# Nanobody mutations at the interface with UPF0235 protein Meso_3232

Target, UPF0235 protein Meso_3232 from Alphaproteobacteria: MPPSSWSRRSKNGIEIFVRLTPKSSSDAIEGVTEGPDGQAFLKARVRAIPEAGKANEALERLLASALGVPRRDVAVSSGAASRRKTVSITGDAAPLIASLDTIAEKRQGGGASAET

Starting nanobody, numbered sequentially along the chain: QVQLVESGGGLVQPGGSLRLSCAASGFTMSSYNMNWVRQPPGKGLEWVSGINYIGIYITYADSVEGRFTIIRDNDKKMVYLQMTSLKTEDTAVYYCARESNDDDPPPEGGLVVEGQGTQVTVSS

Folding the sequences together gives this model.
Amino acid sequence: MPPSSWSRRSKNGIEIFVRLTPKSSSDAIEGVTEGPDGQAFLKARVRAIPEAGKANEALERLLASALGVPRRDVAVSSGAASRRKTVSITGDAAPLIASLDTIAEKRQGGGASAET
Amino acid sequence: QVQLVESGGGLVQPGGSLRLSCAASGFTMSSYNMNWVRQPPGKGLEWVSGINYIGIYITYADSVEGRFTIIRDNDKKMVYLQMTSLKTEDTAVYYCARESNDDDPPPEGGLVVEGQGTQVTVSS
Repeated sequence: MPPSSWSRRSKNGIEIFVRLTPKSSSDAIEGVTEGPDGQAFLKARVRAIPEAGKANEALERLLASALGVPRRDVAVSSGAASRRKTVSITGDAAPLIASLDTIAEKRQGGGASAET
Repeated sequence: QVQLVESGGGLVQPGGSLRLSCAASGFTMSSYNMNWVRQPPGKGLEWVSGINYIGIYITYADSVEGRFTIIRDNDKKMVYLQMTSLKTEDTAVYYCARESNDDDPPPEGGLVVEGQGTQVTVSS
């Protein structure tokens, strides 16, 4: 799926649409899928429990690693108490969108490969 | 049950300052994004500011940016709105709102207003 189906440009970078499964056996990006409403999103799972923001913090670290951006530039911006979330990534939108293409190709139904 | 109790409003002159408080109970506040909204006289609700679950992603309406500061203290279950350089157009009832926990929130956010609000009046 193209990045424009599961992300959008924002004032300071991009926003990506995520569905998070907490309390899992691994921290992993699982690829892009569609919900029943036709909205595309990035599936992710984390070991962290969904309490007191712990799953959100784990998701933010996972995405920062996968995109090669500083942790401080990644924040859950909406849906903190929901499985469907928007994650804000601060930075130049064009390089970030290119990184999203790479994530979508590498994560077809599998676990994340965190790159440093 | 879920309660949001706003306080700290009052009458101030233009250019004045106020600090609003919101005491949260009945839910785990550190799991939720929190917001301030306001209702000016004779108008609908207007979003003012938001702060994410841990306090590192903060947004403001253009009309208040640079003058208002949102703060949260998860240990005390408090949200604050520090207002400075107040203008007559800031006159409103101010409400604290939590973000909905629905998996399909509306595009403008699913904000839940629970309290009675606190009146801010800016008048010469």

All structures and binding effects described here were computed, not measured.

## CDR2 at the target's helix and strands

The binder's Ile54→Leu + Tyr57→Thr mutant was, in summary, a large predicted setback. In the starting design, Ile54 lay against Glu57 in the target's helix, and Tyr57 covered the target's strand residues Ala75, Ser77 and Ser88. The mutant could not be placed reliably. Threonine may be too small to cover that surface, although neither mutation was tested alone.

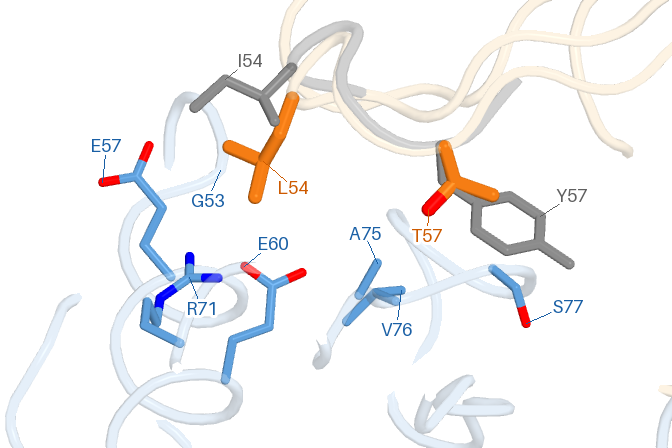
Ile54→Leu + Tyr57→Thr overlaid on the starting pose, with old side chains gray, new ones orange and target residues, including Glu57, Ala75 and Ser77, blue. Here and below, any dashes link polar atoms that lie close in one sampled model; a bond that most other predictions lack is treated as absent in the text.

Ile54→Lys probably improved binding, according to the prediction, and this mutant became the incumbent. Packing against target Glu57 gave way to a salt bridge with Glu60, suggesting that this acidic face of the helix suits a positive charge better than a hydrocarbon.

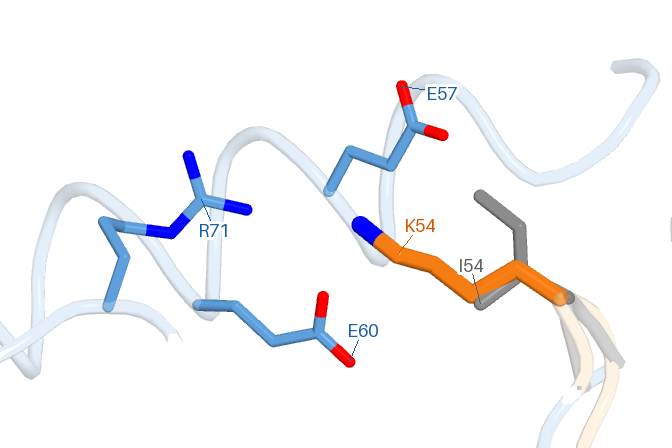
Ile54→Lys with target Glu57, Glu60 and Arg71.

## CDR1 and CDR2 between the target's helix and loops

The predicted consequence of Tyr32→Leu was greatly weakened binding. The CDR1 tyrosine had rested on Ala81 in a target loop, whereas the mutant had no dependable pose. A flat ring may cover that alanine better than a branched side chain.

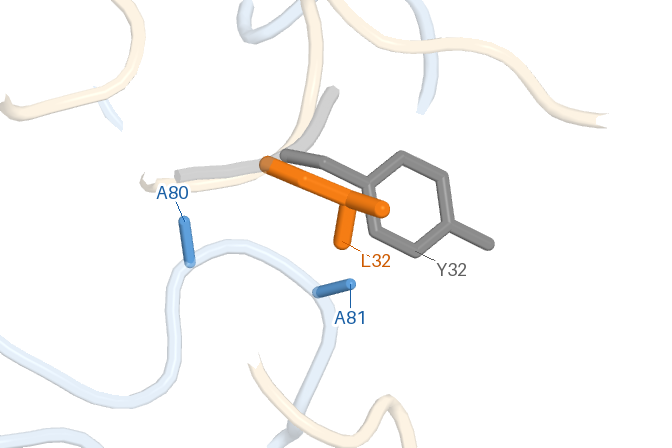
Tyr32→Leu with target Ala80 and Ala81.

With Tyr53→Asn + Lys54→His, computed affinity fell far below the incumbent's. Tyr53 had contacted target Gly53, Asn56, Glu57, Glu60 and Ala80, hydrogen bonding to Glu60 and the Glu57 backbone. No clear binding mode remained. Asparagine lacks tyrosine's reach, and mostly neutral histidine is a poor salt-bridge partner, so either could have contributed.

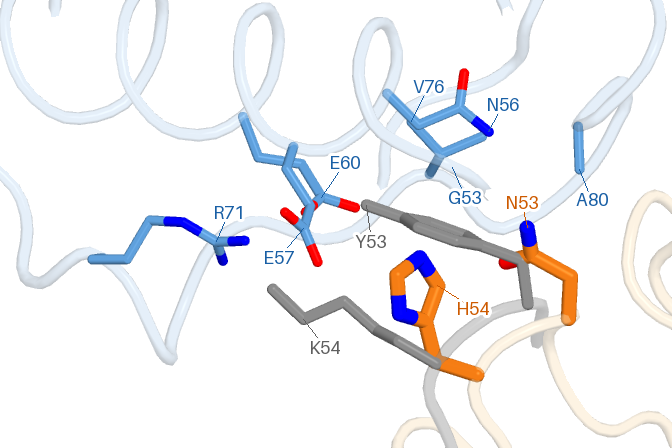
Tyr53→Asn + Lys54→His with target Asn56, Glu57 and Glu60.

Tyr32→Arg was expected to weaken binding severely. The ring against target Ala81 was again removed, and the binder's placement became uncertain. Since neither leucine nor arginine could substitute, aromatic shape appeared to matter here.

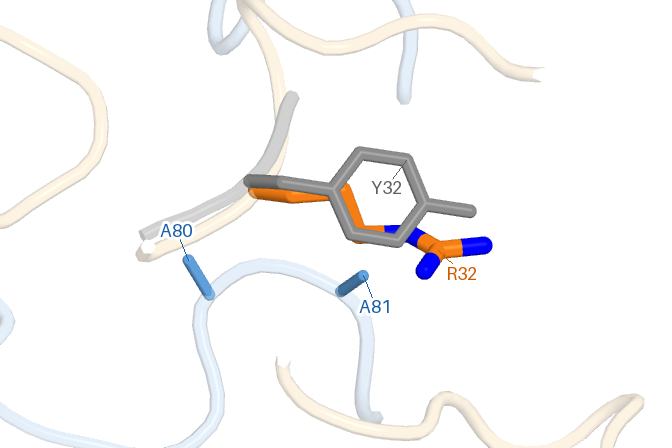
Tyr32→Arg with target Ala80 and Ala81.

All told, the Tyr53→Arg mutant was predicted to bind far more weakly. Despite the nearby target Glu57 and Glu60, no reliable complex emerged. Positive charge, useful at binder position 54, apparently could not replace the ring's fit against the helix.

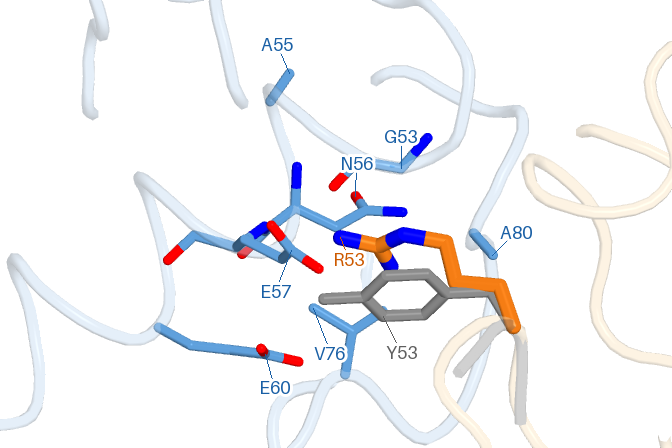
Tyr53→Arg overlaid on the incumbent's pose, with target Asn56, Glu57 and Glu60.

Tyr53→Leu + Lys54→Val amounted to a major predicted setback. These nonpolar side chains could supply neither the tyrosine's hydrogen bonds nor the lysine's salt bridge to target Glu60, and the pose was unresolved. Hydrophobicity alone seemed insufficient, although the two effects were not separated.

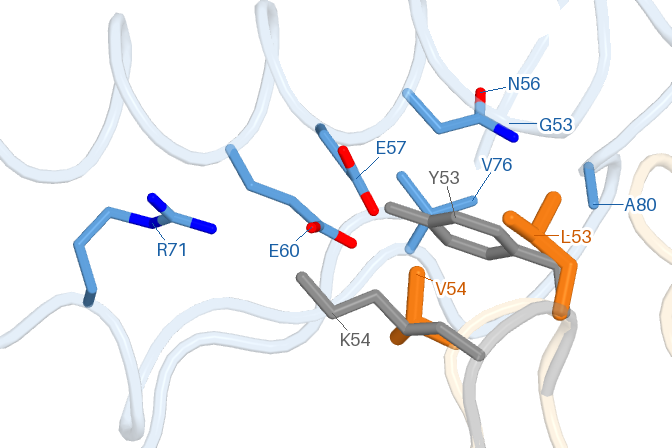
Tyr53→Leu + Lys54→Val overlaid on the incumbent's pose, with target Glu57, Glu60 and Ala80.

Ser31→Leu probably impaired binding severely, as modelled. The CDR1 serine had hydrogen bonded to the backbone of target Ala52, and the mutant lacked a trustworthy pose. Leucine's side chain cannot make that bond and may have crowded the loop.

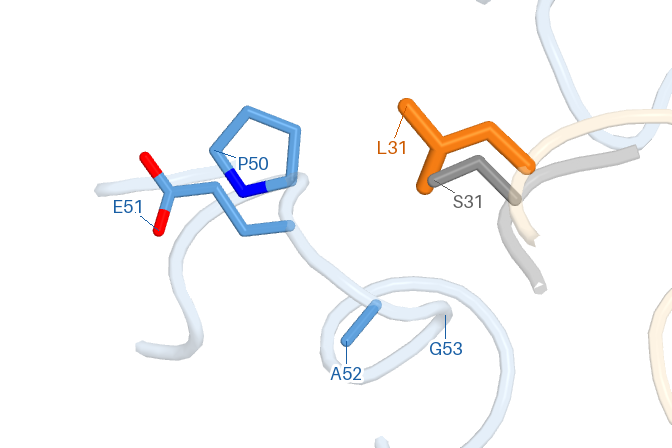
Ser31→Leu with target Pro50, Glu51, Ala52 and Gly53.

The computed consequence of Ser31→Asn was weakened binding. Asparagine kept the bond to target Ala52 and added one to the Gly53 backbone, while its main chain bonded to that of Ala81. Binder Glu99 also gained a hydrogen bond to target Ser78. These added contacts did not explain the decline.

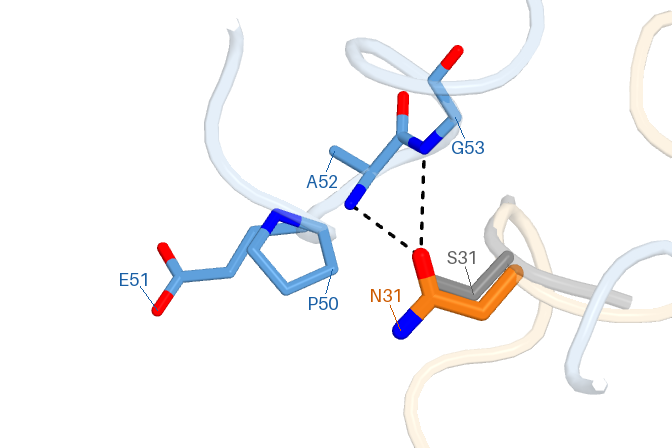
Ser31→Asn with target Pro50, Glu51, Ala52 and Gly53.

## The start of CDR3 and the neighboring CDRs

Lys54→Gly + Ser100→Leu left predicted affinity diminished relative to the incumbent. Glycine made no lasting target contact, and position 100 merely went from grazing target Ala81 to grazing Ser82. Binder Asp102 lost its packing on target Ser82 and its bond to the Arg83 backbone. Those losses and the missing salt bridge to target Glu60 may all have contributed.

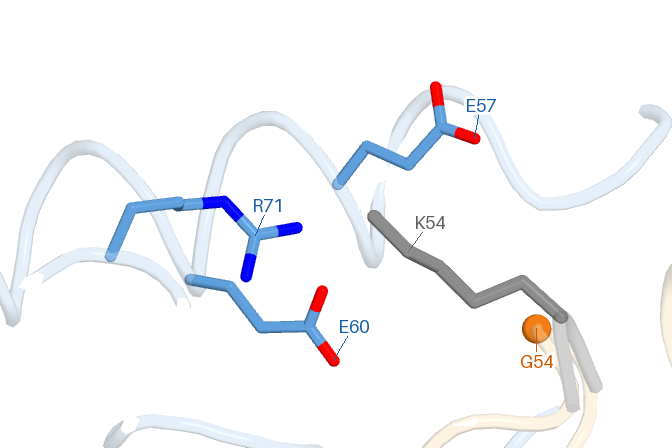
Lys54→Gly with target Glu57, Glu60 and Arg71.

Ser100→Asp + Asn101→Gln was expected to weaken binding sharply. Asn101 had leaned on target Ala81, which Ser100 only brushed, and the mutant could not be positioned with confidence. The added charge or the longer amide may have disturbed CDR3.

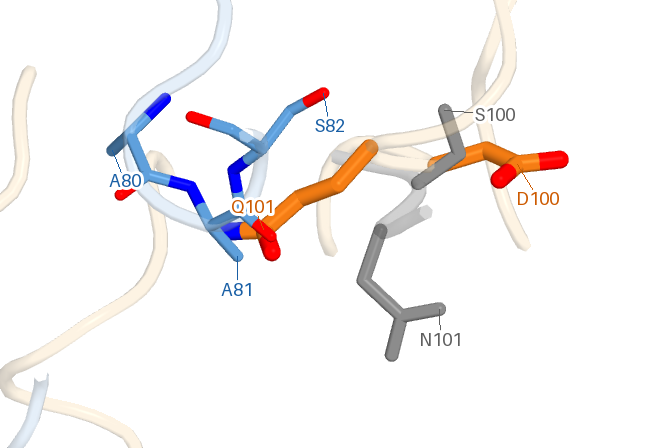
Ser100→Asp + Asn101→Gln overlaid on the incumbent's pose, with target Ala80, Ala81 and Ser82.

Overall, the Asn33→Arg + Asn101→Pro mutant bound far more weakly in the prediction. Asn33 had hydrogen bonded to the backbone of target Ser77, and Asn101 had contacted Ala81. No convincing pose remained. Arginine may be too long beside the strand, or proline may have distorted CDR3.

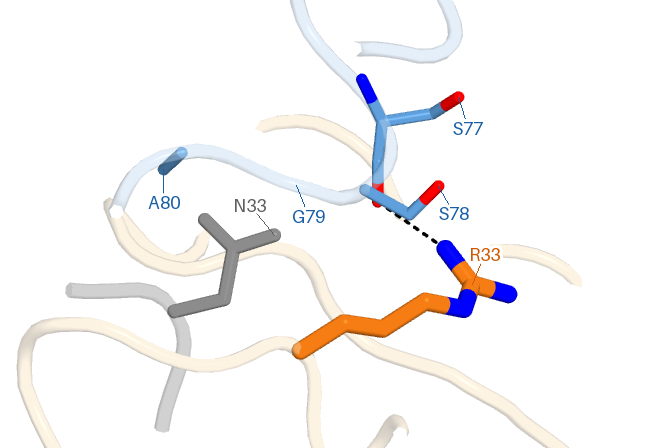
Asn33→Arg with target Ser77, Ser78, Gly79 and Ala80.

Tyr53→Gln was, in short, a large computed setback, with no well-defined complex. Glutamine can form hydrogen bonds but lacks the broad ring that spanned the target's helix and Ala80. Like the other replacements here, it suggested a need for ring packing and polar bonding together.

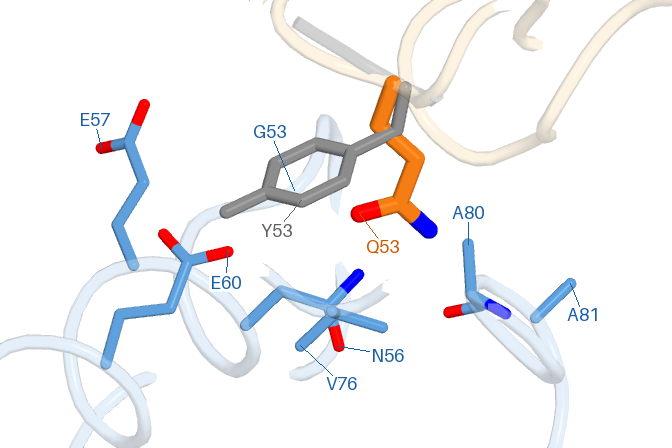
Tyr53→Gln overlaid on the incumbent's pose, with target Glu57, Glu60 and Ala80.

## CDR3 along target residues 81 to 84

Glu108→Arg probably improved binding, as computed, and joined Lys54 in the incumbent. Glutamate had formed a salt bridge with target Arg84, whereas arginine made no persistent target contact. The contacts therefore did not account for the gain.

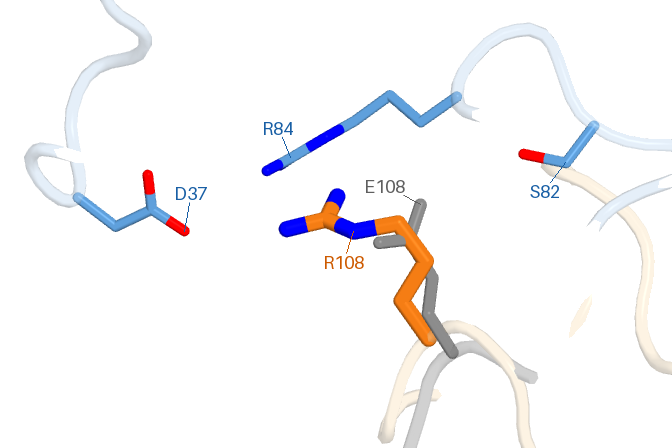
Glu108→Arg with target Asp37, Ser82 and Arg84.

The modelled consequence of Asp102→Gly was much weaker binding. Aspartate had packed against target Ser82 and hydrogen bonded to it and to the Arg83 backbone. Glycine offered only a bond from its own backbone to Ser82, suggesting that the carboxylate helped secure CDR3 to this loop.

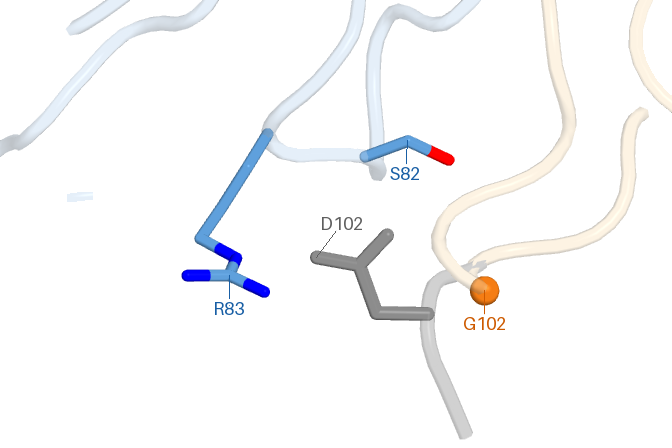
Asp102→Gly with target Ser82 and Arg83.

With Ile56→Ser + Asn101→Gly, predicted affinity improved over the incumbent, and both mutations were carried forward. CDR2 position 56 still only skimmed target Ala75. Position 101 gave up most of its contact with target Ala81, but binder Asp102 gained a backbone-to-backbone hydrogen bond with that alanine. Glycine's flexibility may have permitted this, although neither mutation could be credited alone.

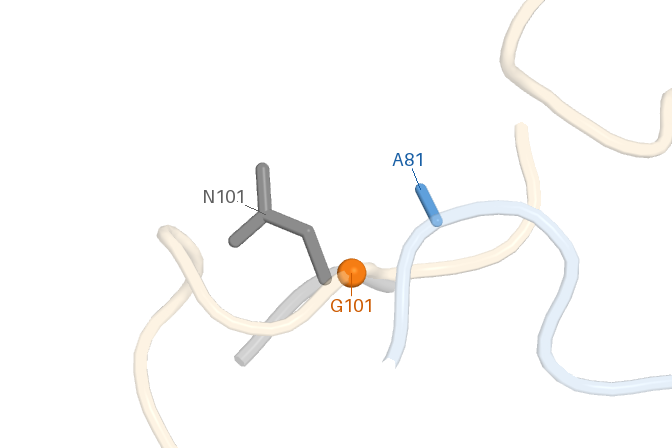
Asn101→Gly with target Ala81.

Asp102→His was expected to weaken binding. Aspartate had hydrogen bonded to target Ala81, Ser82 and Arg83 and formed a salt bridge with Arg83, whereas histidine scarcely reached Ser82. New hydrogen bonds from binder Ser31 to target Ala81, and from binder Asp103 to target Ser82 and Arg83, apparently did not fully compensate.

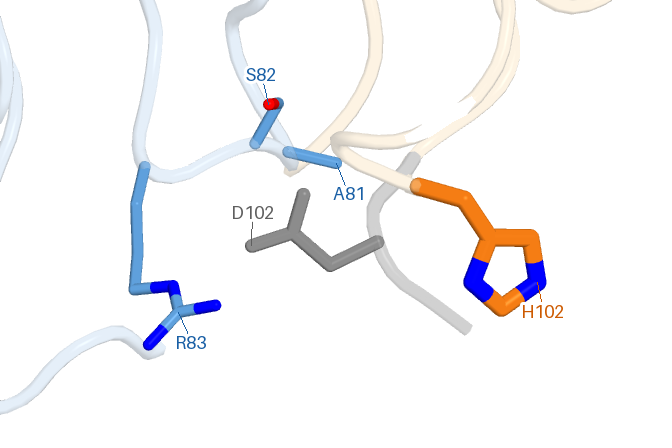
Asp102→His with target Ala81, Ser82 and Arg83.

## The whole interface

The best design carried Ile54→Lys + Ile56→Ser + Asn101→Gly + Glu108→Arg. It was predicted to bind far better than the start, with a confidently modelled interface.

Final sequence: QVQLVESGGGLVQPGGSLRLSCAASGFTMSSYNMNWVRQPPGKGLEWVSGINYKGSYITYADSVEGRFTIIRDNDKKMVYLQMTSLKTEDTAVYYCARESGDDDPPPRGGLVVEGQGTQVTVSS

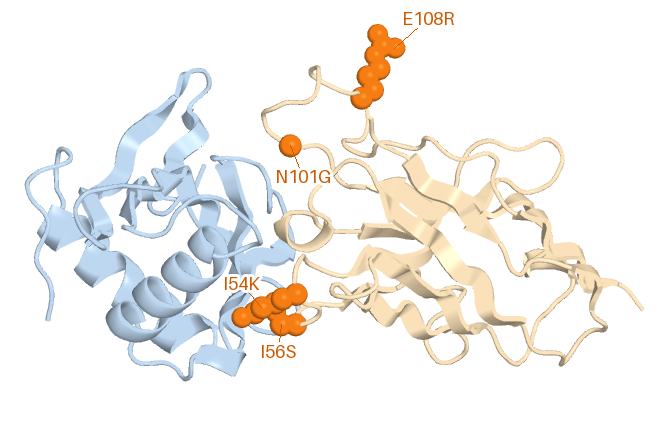
The final complex, with the target pale blue, the binder pale orange and side chains that differ from the start as orange spheres.

Against the target's acidic helix, the predictions favored binder Tyr53, combining a ring with a hydroxyl, beside a positively charged Lys54. Along the target's strands, the best design retained aromatic Tyr57 for packing and the short amides Asn33 and Asn52 for bonds to the target backbone, though none was tested individually. At the target's loops, the predictions favored a small polar Ser31, an aromatic Tyr32 and an acidic Asp102 on the binder, whose unvaried Glu99 also bonded to the backbone of target Gly79 and Ala80.

Elsewhere on the binder, the predictions preferred the small Ser56 and Gly101 as a pair, and arginine over glutamate at position 108. They argued against removing the rings at positions 32 and 53, enlarging residue 31, or giving up the carboxylate at position 102.